The target is a thioredoxin domain-containing protein.

Target sequence: MASSKVSVGSKAPEFKLFNTQKQEISLTDLTSKSNVVILFFPLAFTGTCTQELCSARDDIAKYSKLKATIVAISVDSLFTLEKFKEEQKLPFDLLSDFNKDTARAYDSLYEEFPAFNMKGVTKRSAFVVDQQGVIRHIEILADASKIPDFQKVSQALEEINKSK

Starting minibinder sequence: DEEEKEYKLFIEIFEYQLFELRIMLEEVKKRGDDELYGELISKFEDLEKIYEEMKDKKPDKEEMEEASERYEKLRSEVYDFLMNN

All structures and effects on binding described here are computed, and confirming them would take experiments.

Trial 1 makes the change L82F, which scores about level with the starting design. Binder Leu82, in helix 3, rests against target Phe79, and the larger phenylalanine keeps that partner. Binder Glu20 gains a hydrogen bond to target Thr80, but binder Tyr79 loses its packing on target Ser77 and Phe79, and binder Met83 leaves target Leu78. The ring seems to rearrange contacts without net benefit, and the starting design remains the running best.

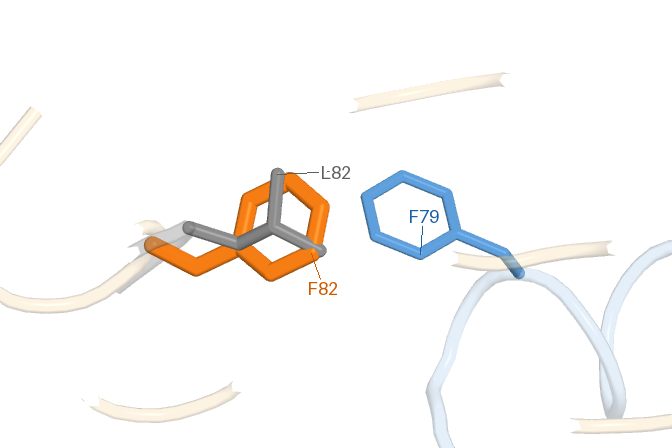
L82F beside target Phe79, with the old binder laid onto the new pose, the old side chain gray, the new one orange and target residues blue. Each close-up shows one of several predicted models, with close polar atoms joined by dashes; the text counts only contacts that most of the models share.

Trial 2, I13K/Y16F, is far less likely to bind, by the model. In helix 1 of the running best, Ile13 lies against target Met118, while binder Tyr16 packs against target Leu43, Ala44 and Asp76 and hydrogen-bonds to Asp76 and the Ala44 backbone. The variant cannot be placed reliably, so its contacts are unknown. A charge in a hydrophobic patch and the loss of the tyrosine hydroxyl are both possible causes. The pair is dropped.

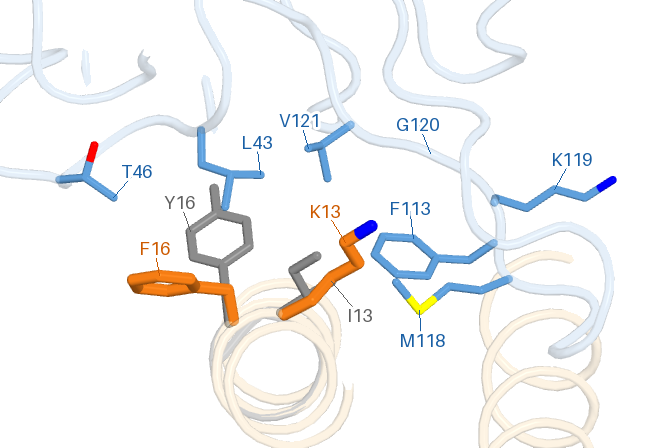
I13K/Y16F laid onto the earlier design's pose, near target Leu43, Thr46, Phe113 and Met118.

In trial 3, E27R/E65G leaves predicted binding about where it was. Arginine at binder position 27, in helix 1, retains the glutamate's packing against target Phe79 and adds a salt bridge to target Glu82. Binder Glu65, in helix 3, only grazes target Phe116 and Asn117, and glycine just brushes Phe116. The salt bridge may be worth little, or glycine's low helix propensity may offset it. Neither change is kept.

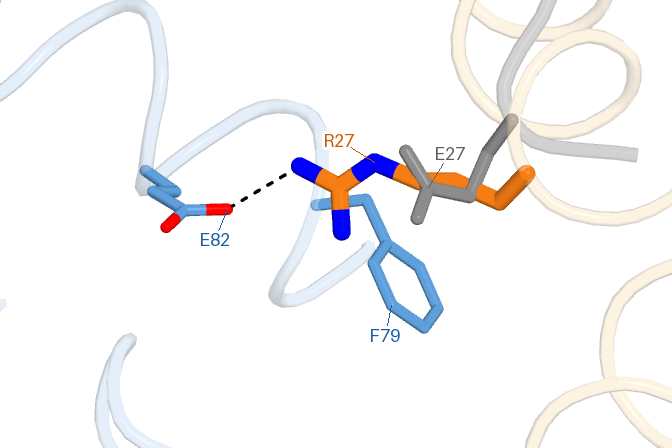
E27R with target Phe79 and Glu82.

R31A/Y79F, in trial 4, scores below the running best and is set aside. Binder Arg31, in helix 1, hardly reaches target Phe79, whereas binder Tyr79, in helix 3, lies against target Ser77, Phe79 and Phe98. The variant has no dependable bound structure. The tyrosine's closer involvement makes loss of its hydroxyl a plausible cause, but the two changes are not separated.

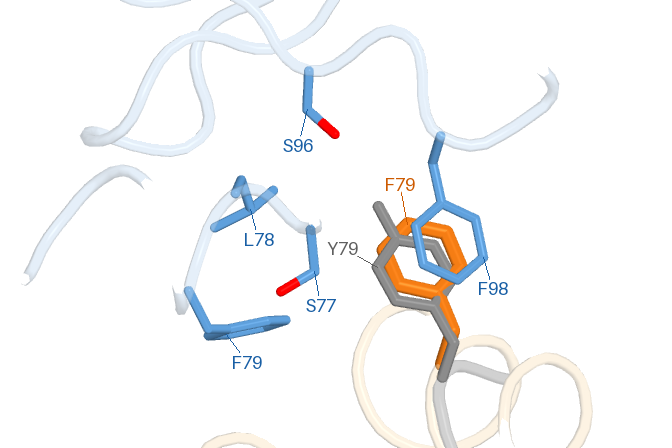
Y79F among target Ser77, Leu78, Phe79 and Phe98.

Trial 5 introduces E20D, and predicted binding is much stronger. Binder Glu20, in helix 1, hydrogen-bonds to the backbone of target Ser77 while pressing against the similarly charged Asp76. Aspartate, shorter by one methylene, keeps the backbone bond and adds hydrogen bonds to the side chains of target Ser77 and Thr80, although it remains near Asp76. The shorter reach probably positions the carboxylate better for these hydroxyls.

Other contacts shift with it. Binder Tyr16 trades target Leu43 for Thr46 and loses its hydrogen bond to Asp76, binder Glu65 meets target Phe113, and binder Tyr79 leaves target Phe79. This design becomes the running best.

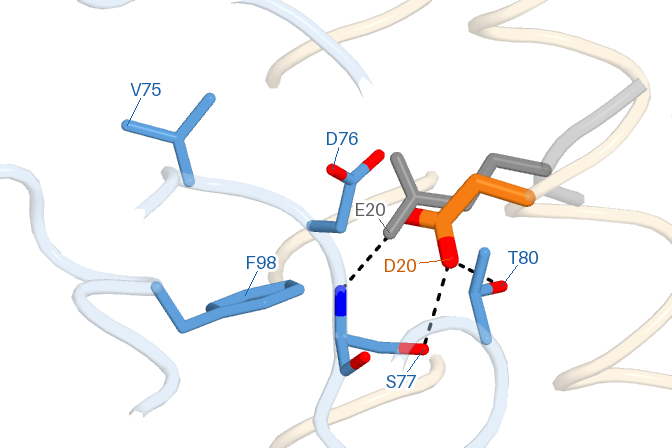
E20D with target Asp76, Ser77 and Thr80.

With Y16I/E27D, trial 6 scores far below the running best. Binder Tyr16 now packs against target Phe45 and Thr46, whereas isoleucine reaches only Leu43. Binder Asp27 still meets target Phe79, as the glutamate does, but binder Glu65 loses target Phe113. A short, branched side chain probably cannot cover the surface that a ring spans, although E27D may share the blame. Both changes are discarded.

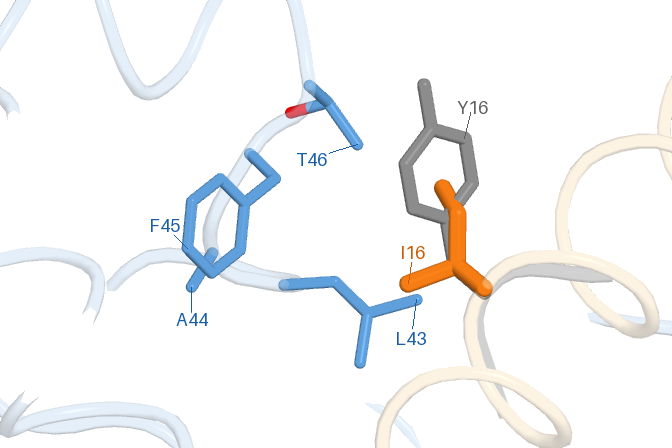
Y16I beside target Leu43, Ala44, Phe45 and Thr46.

Trial 7 combines I23S/K61R, and predicted binding is weaker. Binder Ile23, in helix 1, nestles against target Phe79, Thr80 and Lys83, and serine replaces this packing with hydrogen bonds to Thr80 and Lys83. In helix 3, binder Lys61 touches target Pro114, while arginine instead bonds to the Phe113 backbone. Gains elsewhere, including a salt bridge from binder Glu26 to target Lys83, do not compensate. Hydrophobic cover at position 23 may be worth more than polar contacts that compete with water. The pair is not retained.

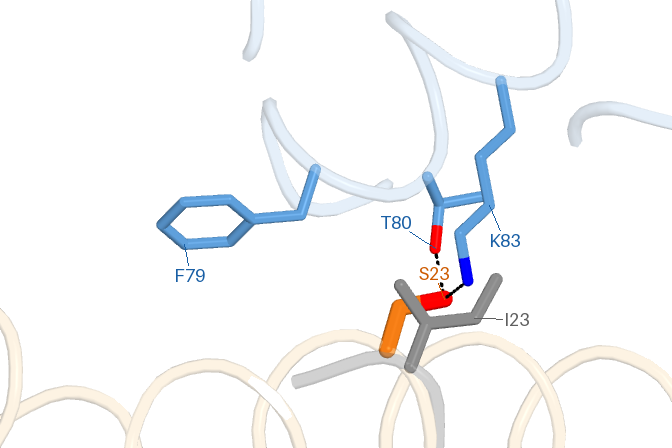
I23S with target Phe79, Thr80 and Lys83.

The I13V/Y16F variant of trial 8 is more likely to bind, by the model, and becomes the running best. Binder Val13 keeps the isoleucine's contacts with target Leu43 and Met118, and binder Phe16 keeps the tyrosine's with target Phe45 and Thr46. Binder Asp20 also gains packing against target Ser77. Such similar contacts do not clearly explain the gain, though the tyrosine hydroxyl may be dispensable now that it no longer bonds to target Asp76. The contrast with trial 2 suggests that lysine is the problem there, but that variant also lacks E20D.

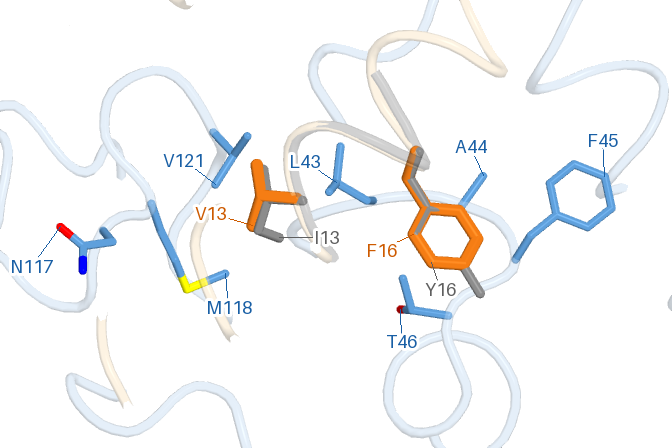
I13V/Y16F with target Leu43, Phe45, Thr46 and Met118.

Trial 9, L9G/N85Q, makes no appreciable difference to predicted binding. Binder Leu9, in helix 1, contacts target Met118, while glycine only skims Asn117. Neither amide at the binder's C-terminal position 85 holds a steady contact. Binder Arg31 also ceases to lie near the positive charge of target Lys22. The leucine's contact appears to be minor or compensated, and the running best stands.

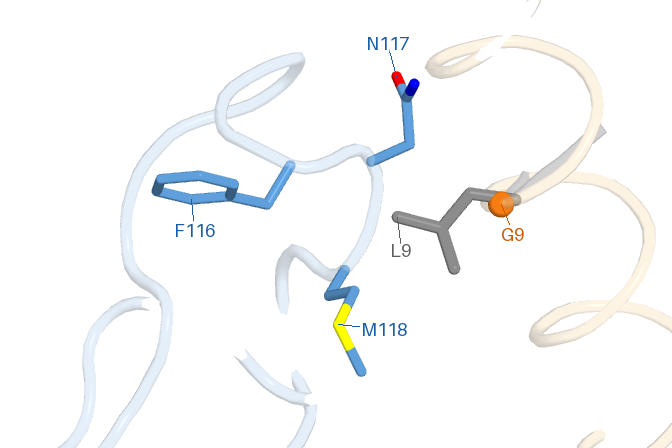
L9G near target Phe116, Asn117 and Met118.

In trial 10, E2Q/K5M scores about the same as the running best and is not adopted. Both binder positions lie at the start of helix 1 and make no lasting contact with the target before or after the change. This probably explains why removing their charges matters so little.

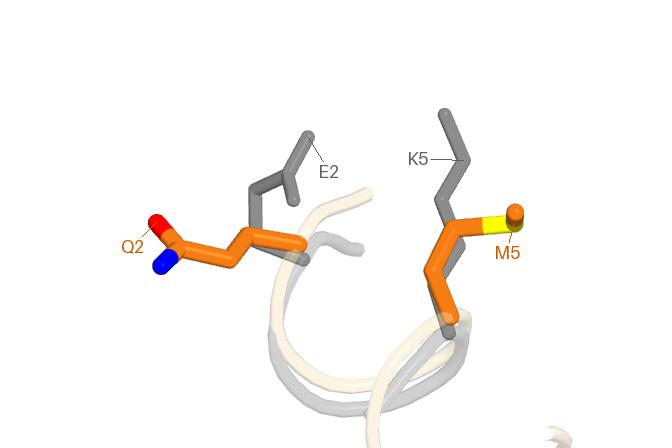
E2Q/K5M, with no target residue close enough to be drawn.

Trial 11 brings in M24N/E27D, for which predicted binding is much weaker. Binder Met24, in helix 1, lies across target Ser77 and Phe98, and binder Glu27 leans on target Phe79. The model finds no trustworthy placement for the variant. Asparagine is shorter and more polar than methionine, and is plausibly a poor partner for an aromatic ring. However, E27D also appears in the large loss of trial 6, so its role cannot be excluded. The running best is unchanged.

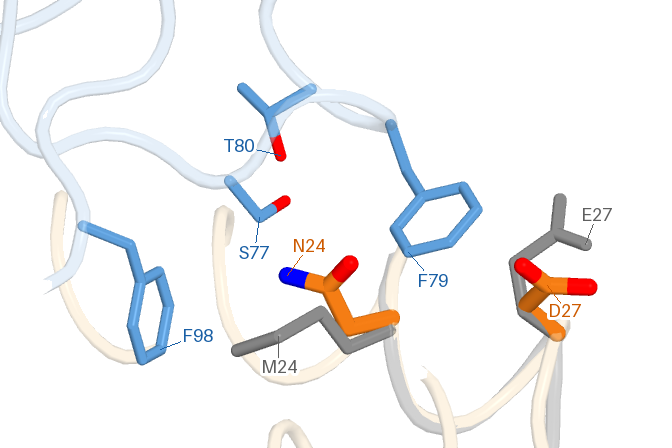
M24N/E27D laid onto the earlier design's pose, with target Ser77, Phe79, Thr80 and Phe98.

Q17F/R75Y, in trial 12, scores far below the running best and is rejected. Binder Gln17, in helix 1, makes only glancing contact with target Val121. Binder Arg75, in helix 3, packs against target Phe98 and hydrogen-bonds to the backbones of target Val75 and Phe98, despite the nearby charge of Lys100. How the variant would sit on the target is uncertain. Tyrosine cannot reproduce the hydrogen-bond donors of a guanidinium group, a likely cost, though a bulky ring at position 17 could also interfere.

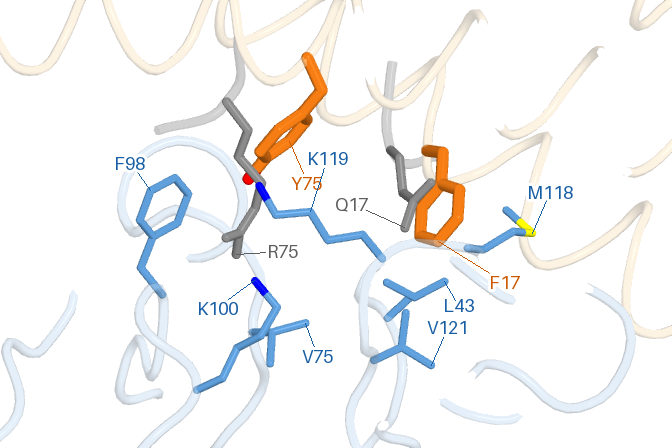
Q17F/R75Y with target Val75, Phe98, Lys100 and Val121.

Trial 13, F19L/S68H, scores above the running best and replaces it. In helix 1, binder Leu19 preserves the phenylalanine's contact with target Phe45. In helix 3, binder Ser68 scarcely reaches target Phe113, whereas histidine packs against both Phe113 and Lys119. Binder Phe16 gains packing on target Leu43 and binder Asp20 on target Asp76, while binder Glu65 comes near the like charge of target Glu112. The imidazole plausibly fills space that serine leaves empty, but neither change is tested alone.

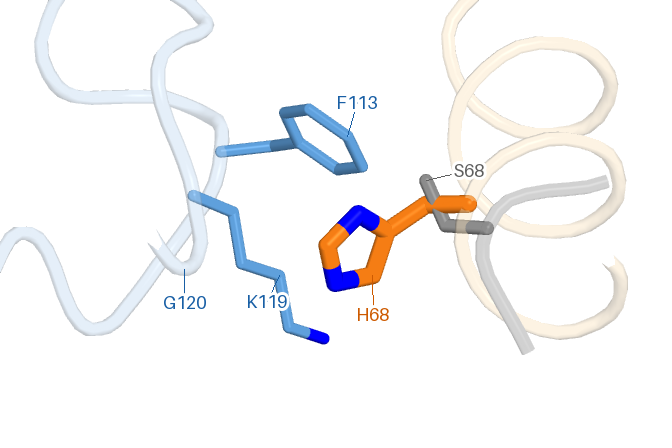
S68H with target Phe113, Lys119 and Gly120.

With E65Q/R75K in trial 14, the design is far less likely to bind, by the model. Binder Glu65 packs against target Phe113 and forms a salt bridge with Lys119, while glutamine holds no steady contact. Lysine at binder position 75 stays against target Phe98 and near Lys100, but lacks the arginine's backbone hydrogen bonds. Binder Phe10 and His68 also lose target Phe113, and binder Met64 loses target Asn117. Positive charge alone thus seems not to replace arginine, although the lost salt bridge may matter too. The tolerated E65G of trial 3 precedes that bridge. Neither change is carried forward.

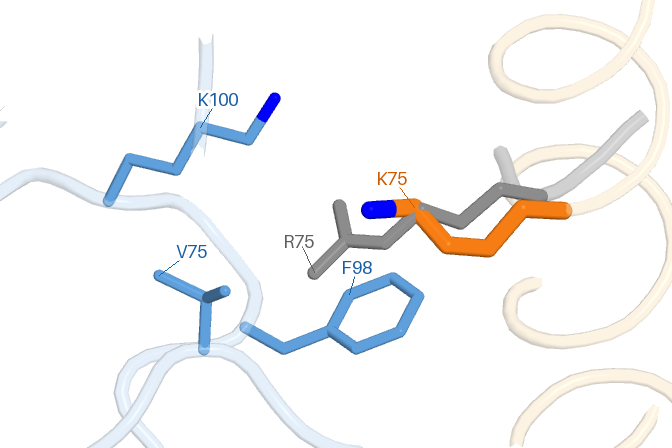
R75K with target Val75, Phe98 and Lys100.

Trial 15 applies S76K/N85Q, and predicted binding is essentially unaltered. Binder position 76, in helix 3, adjoins Arg75, yet neither serine nor lysine there engages the target steadily. The same holds for either residue at position 85, which is consistent with the neutral result. The running best stays.

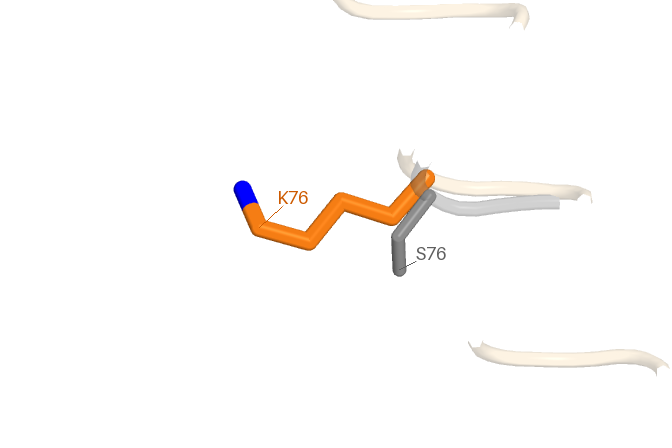
S76K, with no target residue near enough to show.

In trial 16, L19I/I23Y gives weaker predicted binding and is dropped. Binder Leu19 touches target Phe45, but its isomer isoleucine has no stable partner. Tyrosine at binder position 23 keeps the isoleucine's contacts with target Thr80 and Lys83 while exchanging Phe79 for Phe45. Either the altered branching at 19 or the shifted packing at 23 could be responsible. As in trial 7, the decline accompanies the loss of position 23's contact with target Phe79.

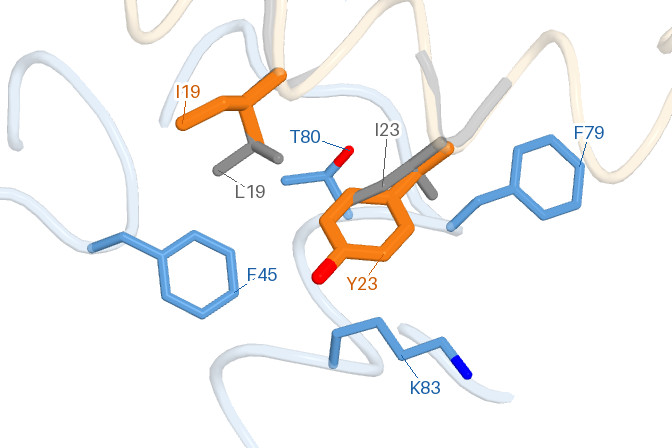
L19I/I23Y with target Phe45, Phe79, Thr80 and Lys83.

K5M alone, in trial 17, scores on a par with the running best and is not kept. Neither lysine nor methionine at this early helix 1 position of the binder contacts the target consistently, in agreement with trial 10.

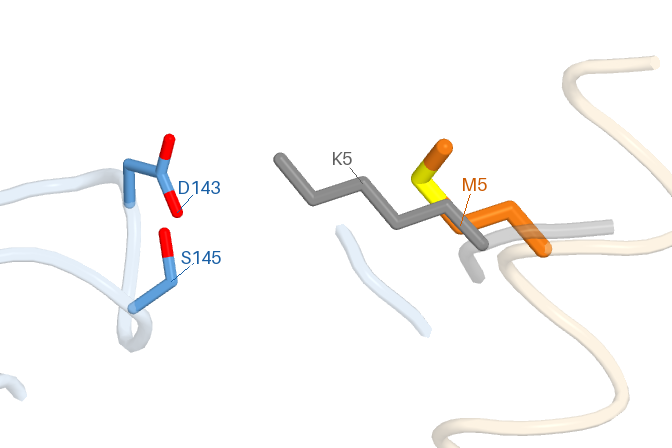
K5M with target Asp143 and Ser145.

Trial 18, E27L/K61M, is less likely to bind, by the model. Leucine at binder position 27 meets target Phe79 as the glutamate does. Binder Lys61 now only brushes target Pro114, whereas methionine packs against Phe113, and binder Asp20 loses its packing on target Asp76. These contacts offer no clear explanation for the decline, and the pair is discarded.

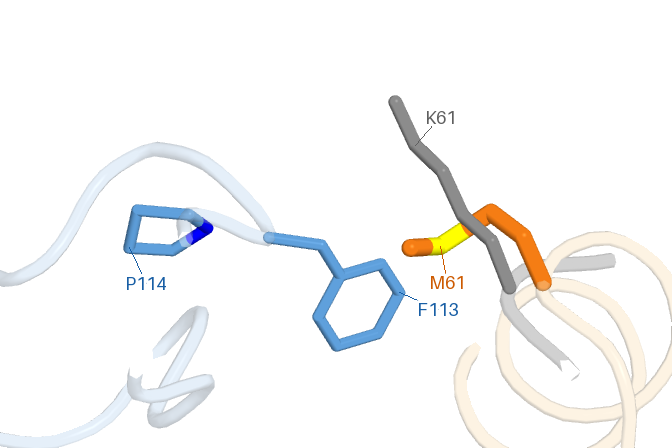
K61M with target Phe113 and Pro114.

The best design overall is that of trial 13, which carries I13V/Y16F/F19L/E20D/S68H. It scores far above the starting design, and its interface is predicted with confidence.

Final sequence: DEEEKEYKLFIEVFEFQLLDLRIMLEEVKKRGDDELYGELISKFEDLEKIYEEMKDKKPDKEEMEEAHERYEKLRSEVYDFLMNN

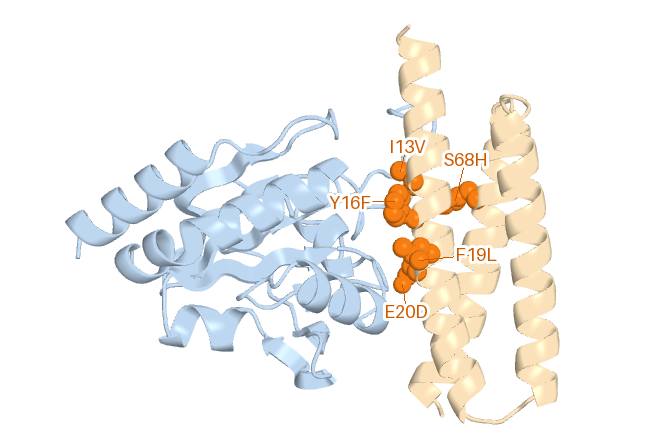
The whole final complex, with the target pale blue, the binder pale orange and the side chains that differ from the start as orange spheres.

Against this target, the predictions favor hydrophobic packing from helices 1 and 3 around well-placed hydrogen bonds. The clearest preference, isolated by a single change, is aspartate over glutamate at binder position 20, facing target Ser77 and Thr80. The other preferences are inferred from paired changes. On helix 1, the model favors a small aliphatic residue at 13 against target Leu43 and Met118, an aromatic ring at 16 over target Leu43, Phe45 and Thr46, and leucine at 19 beside target Phe45. Binder Ile23, Met24 and Glu27 cover the surface around target Phe79 and Phe98.

On helix 3, the predictions favor arginine at 75 to bond with the backbones of target Val75 and Phe98, and histidine at 68 with glutamate at 65 to engage target Phe113 and Lys119. Binder Glu72 pairs with target Lys100, although this is never tested, and binder Tyr79 rests on target Phe98. Substitutions at binder positions 2, 5, 9, 76, 82 and 85 make little predicted difference.

The changes to avoid, each seen only in combination, are those that accompany weaker predicted binding: lysine at 13, loss of the ring at 16, isoleucine at 19, serine or tyrosine at 23, asparagine at 24, aspartate or leucine at 27, lysine or tyrosine at 75, and phenylalanine at 79. An added salt bridge or hydrophobic contact is not enough in itself, and the predictions favor new contacts that leave the central packing and backbone hydrogen bonds in place.